# Mutating a minibinder against a DsrE family protein

The target, a DsrE family protein from Rhodobacterales: MSRFLVQIHTGPEDPDKVTLGALIAAEAARAGHAVTLFLAGDGVENLAPGRPATVIGRGTGVLADHLAALGAAGGTICVSRLSLQGRGLDPAILADLGTPAQLATPAMLVALADAADTCLGY

The starting binder, 76 residues long: SVKERLLDKIDRLIEAARKGSIRRMADVAVEPIEEPEKYVEAERVISEAILLVLAGEGKRAAELLEDLRRRVAAQQ

A model of the two together, with the target as the first chain:
């Protein structure tokens, strides 16, 4: 078992990148790794109300399905508070994801990156 | 209760800070805070504590978290 940090900075304008990152996070968690998926920058736009079900990649599935699979495998979802604020997105949307998610800070990202064995960026 | 679970989270962060363990800090920090808008001050203080541990100042981080614990315990 190792520690994965998977970051998604890409917004819904590139659904192939987003769904690939989320798929890899879910697969790493299913394989028994400790996985945190961290959405920041434009990546938080993927979490707007109803949006995860509409982010669909070519051969890489649906974002909503990957988030649910990640949560079911014991993975953690972190969402940048600063990135939500900068884009006018209400932090309350996290309660509607259907999968638990934690509001997160730059300090938390630094700690996660420092502690990770593997860091992947999308 | 939500308050009791947050106090437990803070206690585990204090222990991690005293040990200087950024790994344990990260593990505890990613656990969701229920009612995050009610406890925004906790988020800020935990972030400061993380930065102190990263700087090798785990004792100061623990002191900061102990003060937070007292404030949360006193909160209605």

The site centred on a largely nonpolar target helix bearing A107, M108, V110, A111, L112 and A115. Beside it ran the target's P100–T105 segment, with the charged target residues R3, R81, D114 and D117 around the rim. The binder covered this surface with helices 2 and 3 and the loop between them.

All structures and outcomes here were computed rather than measured, and real binding may differ. Each mutant was made from the baseline, the best design up to that point, and compared with it.

## 1. R23→V + D27→V

On binder helix 2, R23 formed a salt bridge with target D117, and D27 another with target R3. Replacing both with valine was predicted to destabilize the complex. V23 still touched target A115, but both bridges were gone, which probably outweighed removing the like-charge pairing of R23 with target R3.

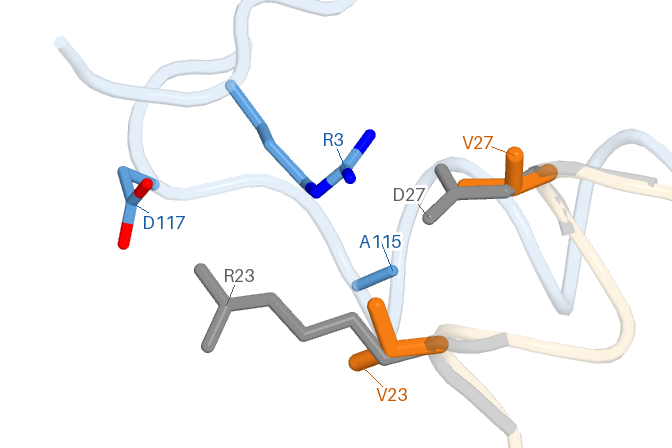
R23→V + D27→V, with old side chains gray, new ones orange, and target R3, A115 and D117 blue. Each close-up shows one of several predicted models, with close polar atoms joined by dashes; some don't hold up in repeat predictions, and the text doesn't count them.

## 2. L54→K

L54, on binder helix 3, rested against target V110 and D114. Lysine underperformed in silico. It kept the contact with target V110 and paired with target D114, but binder R23 lost its salt bridge. An exposed ion pair may have been poor compensation for leucine's nonpolar bulk.

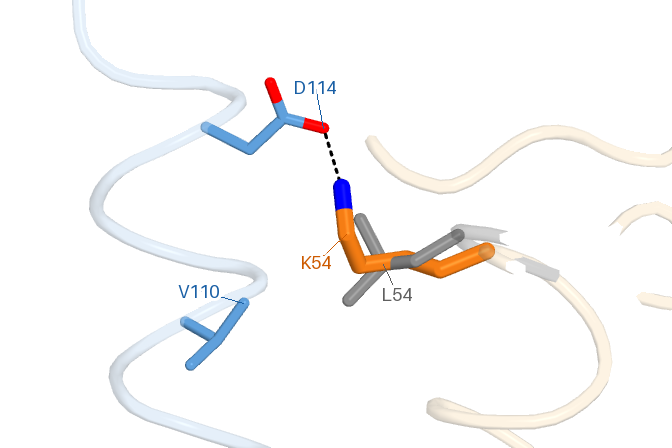
L54→K beside target V110 and D114.

## 3. D27→G + P32→Y

Binder D27 paired with target R3, while P32 in the loop only grazed target A101 and Q102. The result was a predicted gain, and both mutations entered the baseline. Y32 lay against target P100 and A101, whereas G27 gave up the salt bridge. Aromatic rings sit well on proline, a plausible explanation, though neither mutation was tested alone.

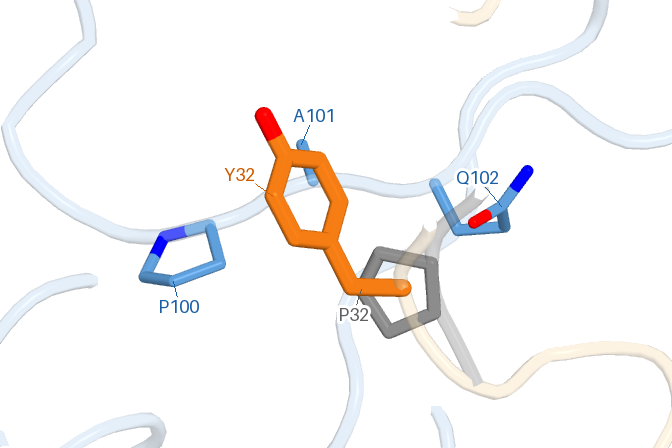
P32→Y beside target P100, A101 and Q102.

## 4. V30→G

V30, on binder helix 2, nestled among target T76, C78 and L112. Glycine brought a large predicted loss. It scarcely reached those residues, probably leaving a cavity, and may also have loosened the helix.

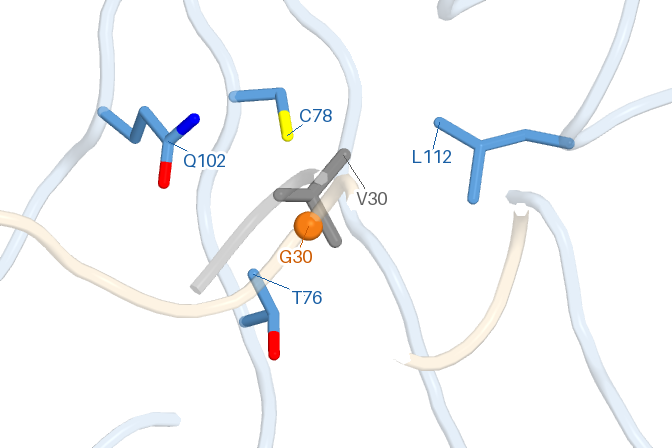
V30→G among target T76, C78, Q102 and L112.

## 5. E31→M + Y32→P

In the binder loop, E31 skimmed target Q102, and Y32 covered target P100 and A101. This mutant underperformed badly in silico. Methionine added no contact, and proline surrendered those of the ring, consistent with a useful role for tyrosine, although M31 may have contributed to the loss.

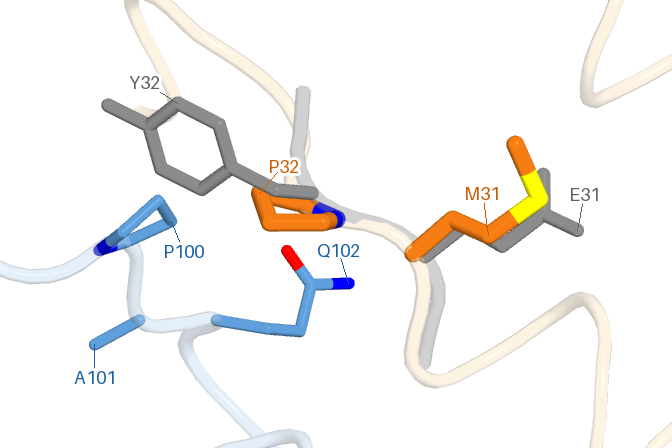
E31→M + Y32→P near target P100, A101 and Q102.

## 6. V30→H + E37→Q

Binder V30 filled the space by target T76, C78 and L112, while loop residue E37 lay at the fringe of target R81, P91 and L103. The pair was predicted to destabilize the complex severely. No reliable pose emerged, so it is only a guess that histidine was too large and polar for that space.

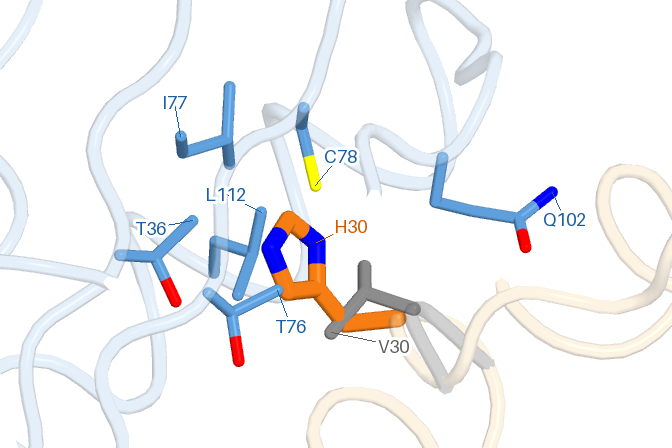
V30→H laid onto the baseline pose, near target T76, C78 and L112.

## 7. A29→L

A29, on binder helix 2, hardly reached target M108. Leucine was predicted to stabilize the complex and was kept. Its side chain met target M108, and its backbone hydrogen-bonded to target Q102. The longer nonpolar reach apparently outweighed contacts lost at binder A26 and I50.

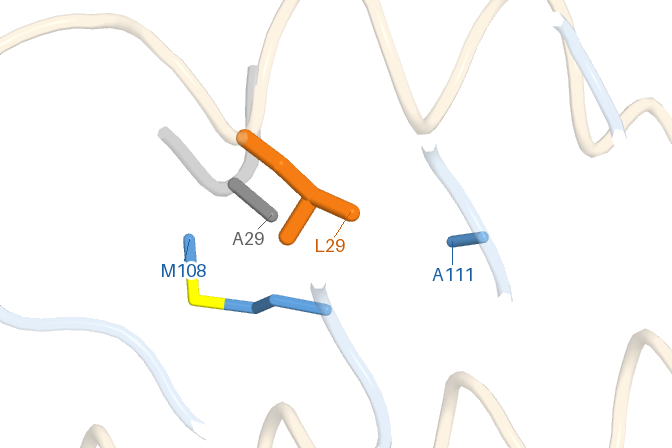
A29→L beside target M108 and A111.

## 8. Y32→F + E43→D

Binder Y32 touched target P100, A101 and Q102. E43, on helix 3, lay along target R81 and T105 and formed a salt bridge with the arginine. The predicted loss was large. F32 kept the ring contacts, while D43 kept the bridge but lost the packing. Aspartate may have been too short, though the missing tyrosine hydroxyl could also have mattered.

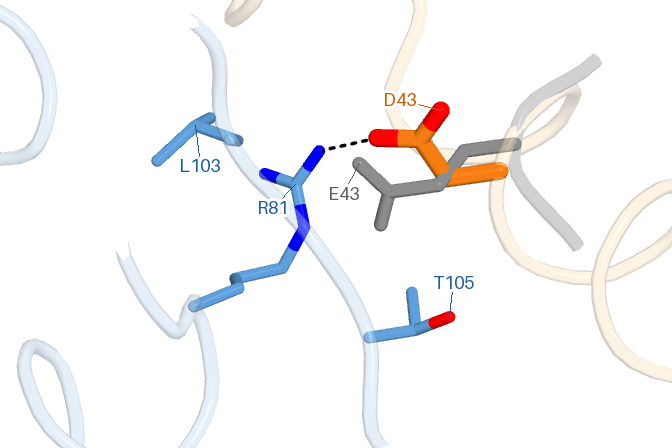
E43→D near target R81, L103 and T105.

## 9. A26→V + G27→D

On binder helix 2, A26 made only glancing contact with target R3, A111, L112 and A115, as did G27 with target R3. This mutant outperformed the baseline in silico and replaced it. V26 settled against the residues alanine had grazed, D27 restored the salt bridge to target R3, and the binder's V30 backbone gained a hydrogen bond to target Q102. Better filling and charge pairing may both have helped.

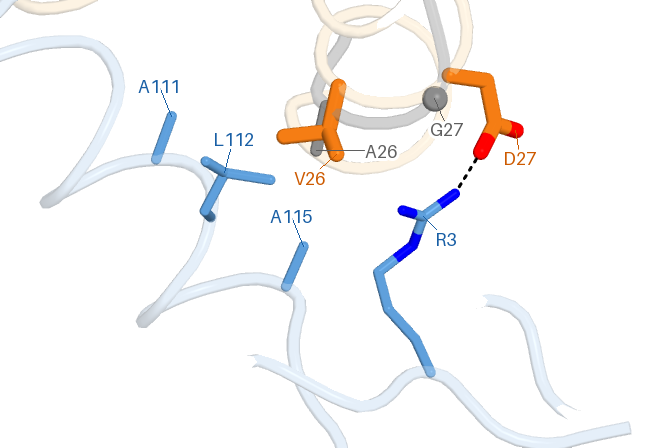
A26→V + G27→D among target R3, A111, L112 and A115.

## 10. L29→E + E37→D

Binder L29 leaned on target M108, and E37 remained peripheral, near target R81. Together the mutations gave a predicted loss. E29 kept leucine's contacts and D37 gained a salt bridge to target R81, but binder V26 lost some packing. Placing a carboxylate against methionine was a likely cost.

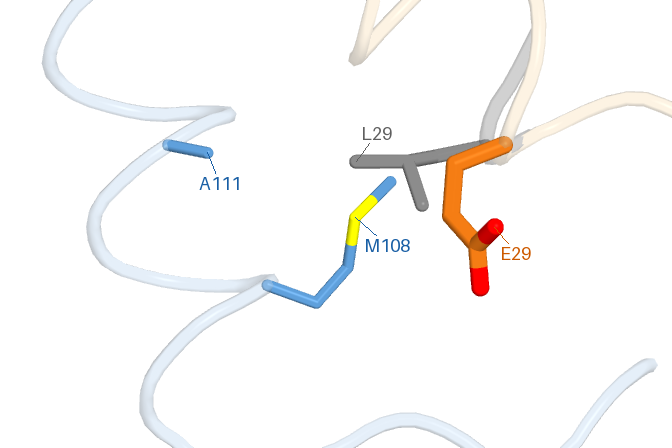
L29→E beside target M108 and A111.

## 11. E31→N

Binder E31 only brushed target Q102. Asparagine was predicted to destabilize the complex. Its own contact was equally faint, but the backbone hydrogen bond from binder V30 to target Q102 disappeared, suggesting an indirect effect on loop shape.

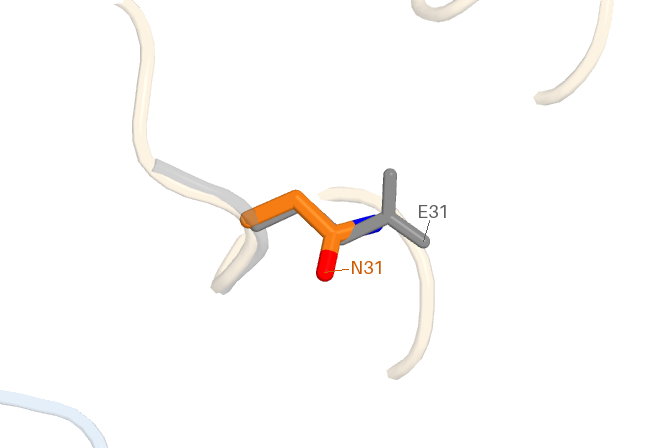
E31→N, with no target residue close enough to draw.

## 12. L29→Y + Y32→T

Binder L29 engaged target M108 and Q102, while Y32 lay over target P100 and A101. A large predicted loss followed. Y29 touched target A104 and M108 and hydrogen-bonded to the target's L103 backbone, while T32 retained only target P100. The backbone bonds to target Q102 vanished, so the bulkier residue at 29, the smaller one at 32, or both may have shifted the binder.

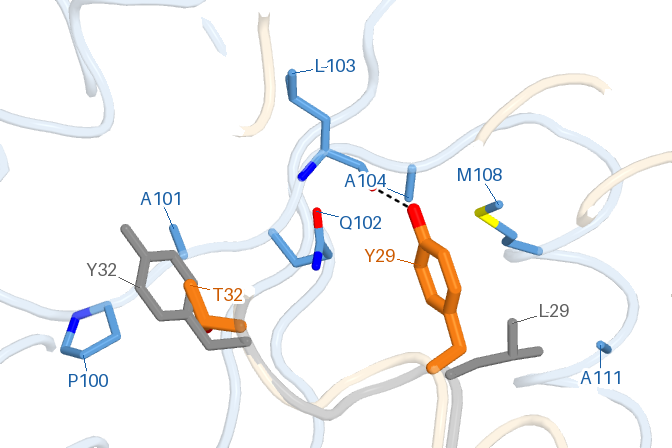
L29→Y + Y32→T along target P100–A104 and M108.

## 13. E43→Q + S47→W

On binder helix 3, E43 paired with target R81, and S47 hydrogen-bonded to target T105. In silico, the mutant fell far below the baseline. Q43 bonded to the target's L103 backbone, and W47 spread over target T105, P106 and A107. These contacts apparently could not replace the original polar pairings.

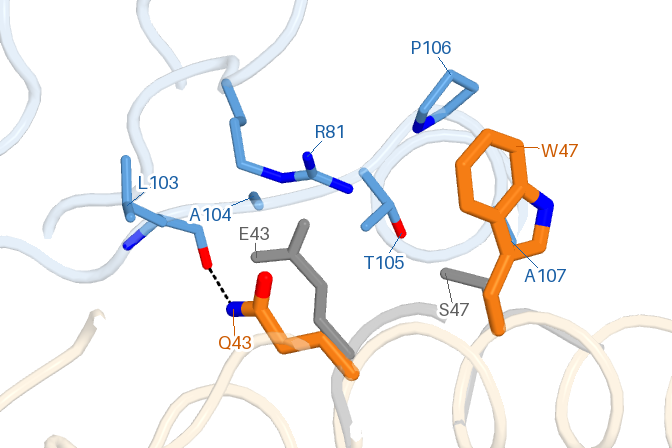
E43→Q + S47→W near target R81 and L103–A107.

## 14. I22→F + V26→E

On binder helix 2, I22 touched target A111, and V26 fitted among target R3, A111, L112 and A115. The change was predicted to destabilize the complex greatly, and the binder could not be placed with confidence. A buried charge or a crowded ring could have been responsible.

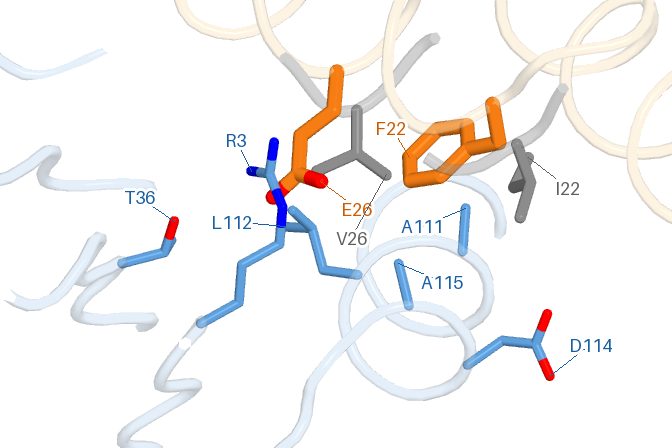
I22→F + V26→E near target R3, A111, L112 and A115.

## 15. E37→R + L54→H

Binder E37 sat loosely near target R81, and L54 against target V110 and D114. This pair underperformed by a wide margin in silico. Without a trustworthy pose, repulsion from target R81 and poorer packing by histidine remained conjectures.

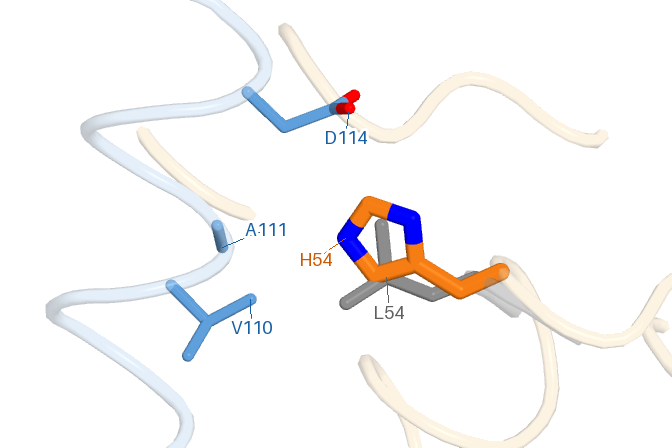
L54→H laid onto the baseline pose, beside target V110, A111 and D114.

## 16. R23→N + E43→W

Binder R23 bridged to target D117 and hydrogen-bonded to the target's A115 backbone, while E43 held target R81 and T105. The outcome was a predicted loss. N23 made little contact, and W43 turned to target Q102, which lost its bonds to the binder backbone. Removing salt bridges on both sides of the site probably contributed.

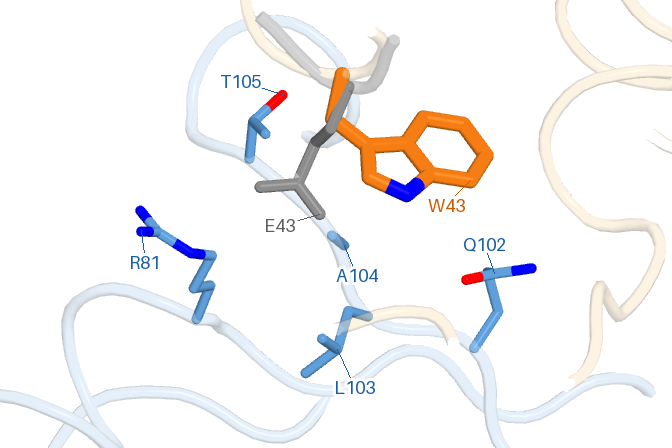
E43→W near target R81 and Q102–T105.

## 17. V26→W + E31→N

Binder V26 sat between target R3 and the target helix, and E31 just reached target Q102. The predicted destabilization was large. W26 extended its contacts to target L5, T36 and A116, but binder Y32 left target P100 and binder V30 lost its backbone bond. Since E31→N alone cost less, tryptophan probably added to the damage by overfilling the space.

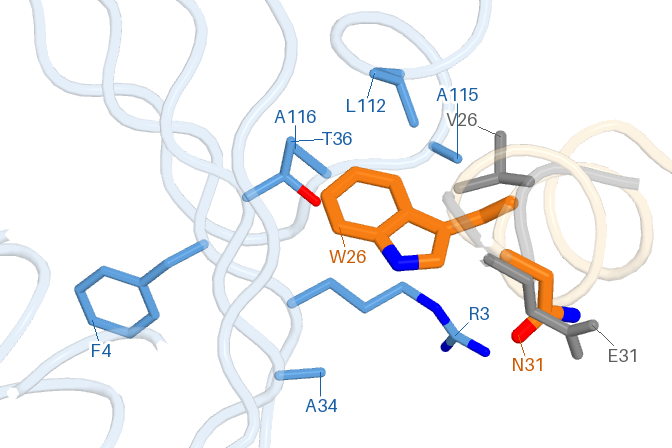
V26→W + E31→N, with target R3, T36, L112, A115 and A116.

## The final design and what the target favors

The best design was mutant 9, a large predicted gain over the start with a confidently modelled interface. It carried A26→V + A29→L + P32→Y, with position 27 back at its original aspartate.

Its sequence: SVKERLLDKIDRLIEAARKGSIRRMVDVLVEYIEEPEKYVEAERVISEAILLVLAGEGKRAAELLEDLRRRVAAQQ

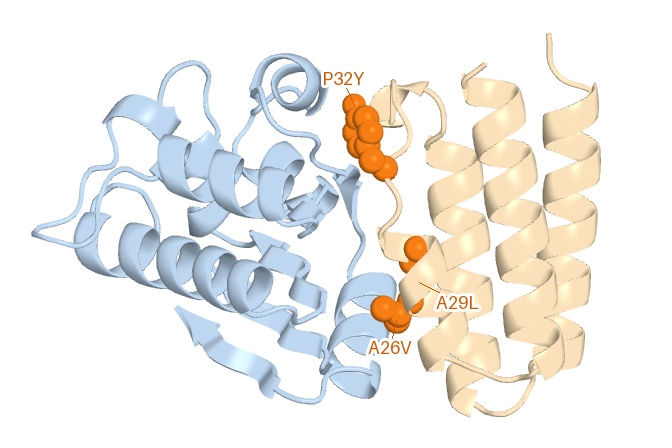
The final complex, with the target pale blue, the binder pale orange, and side chains that differ from the start as orange spheres.

The predictions favored a nonpolar core of moderate-sized side chains: valines at binder positions 26 and 30, and leucine at 29 against target M108. Binder I22, I50, L51 and L54 completed the cover of the target helix, although I50 and L51 were never varied. In the loop, the preference was for tyrosine at 32 over target P100 and A101, and for glutamate at 31, perhaps because it preserved the neighbouring backbone's bonding to target Q102.

At the rim, the favored design paired binder R23 with target D117, D27 with target R3, E43 with target R81, and S47 with target T105. The predictions went against mutants that emptied, overfilled or charged the core, or that traded close packing for a new salt bridge. Many of those carried two mutations, so the pattern is firmer than the blame on any one residue.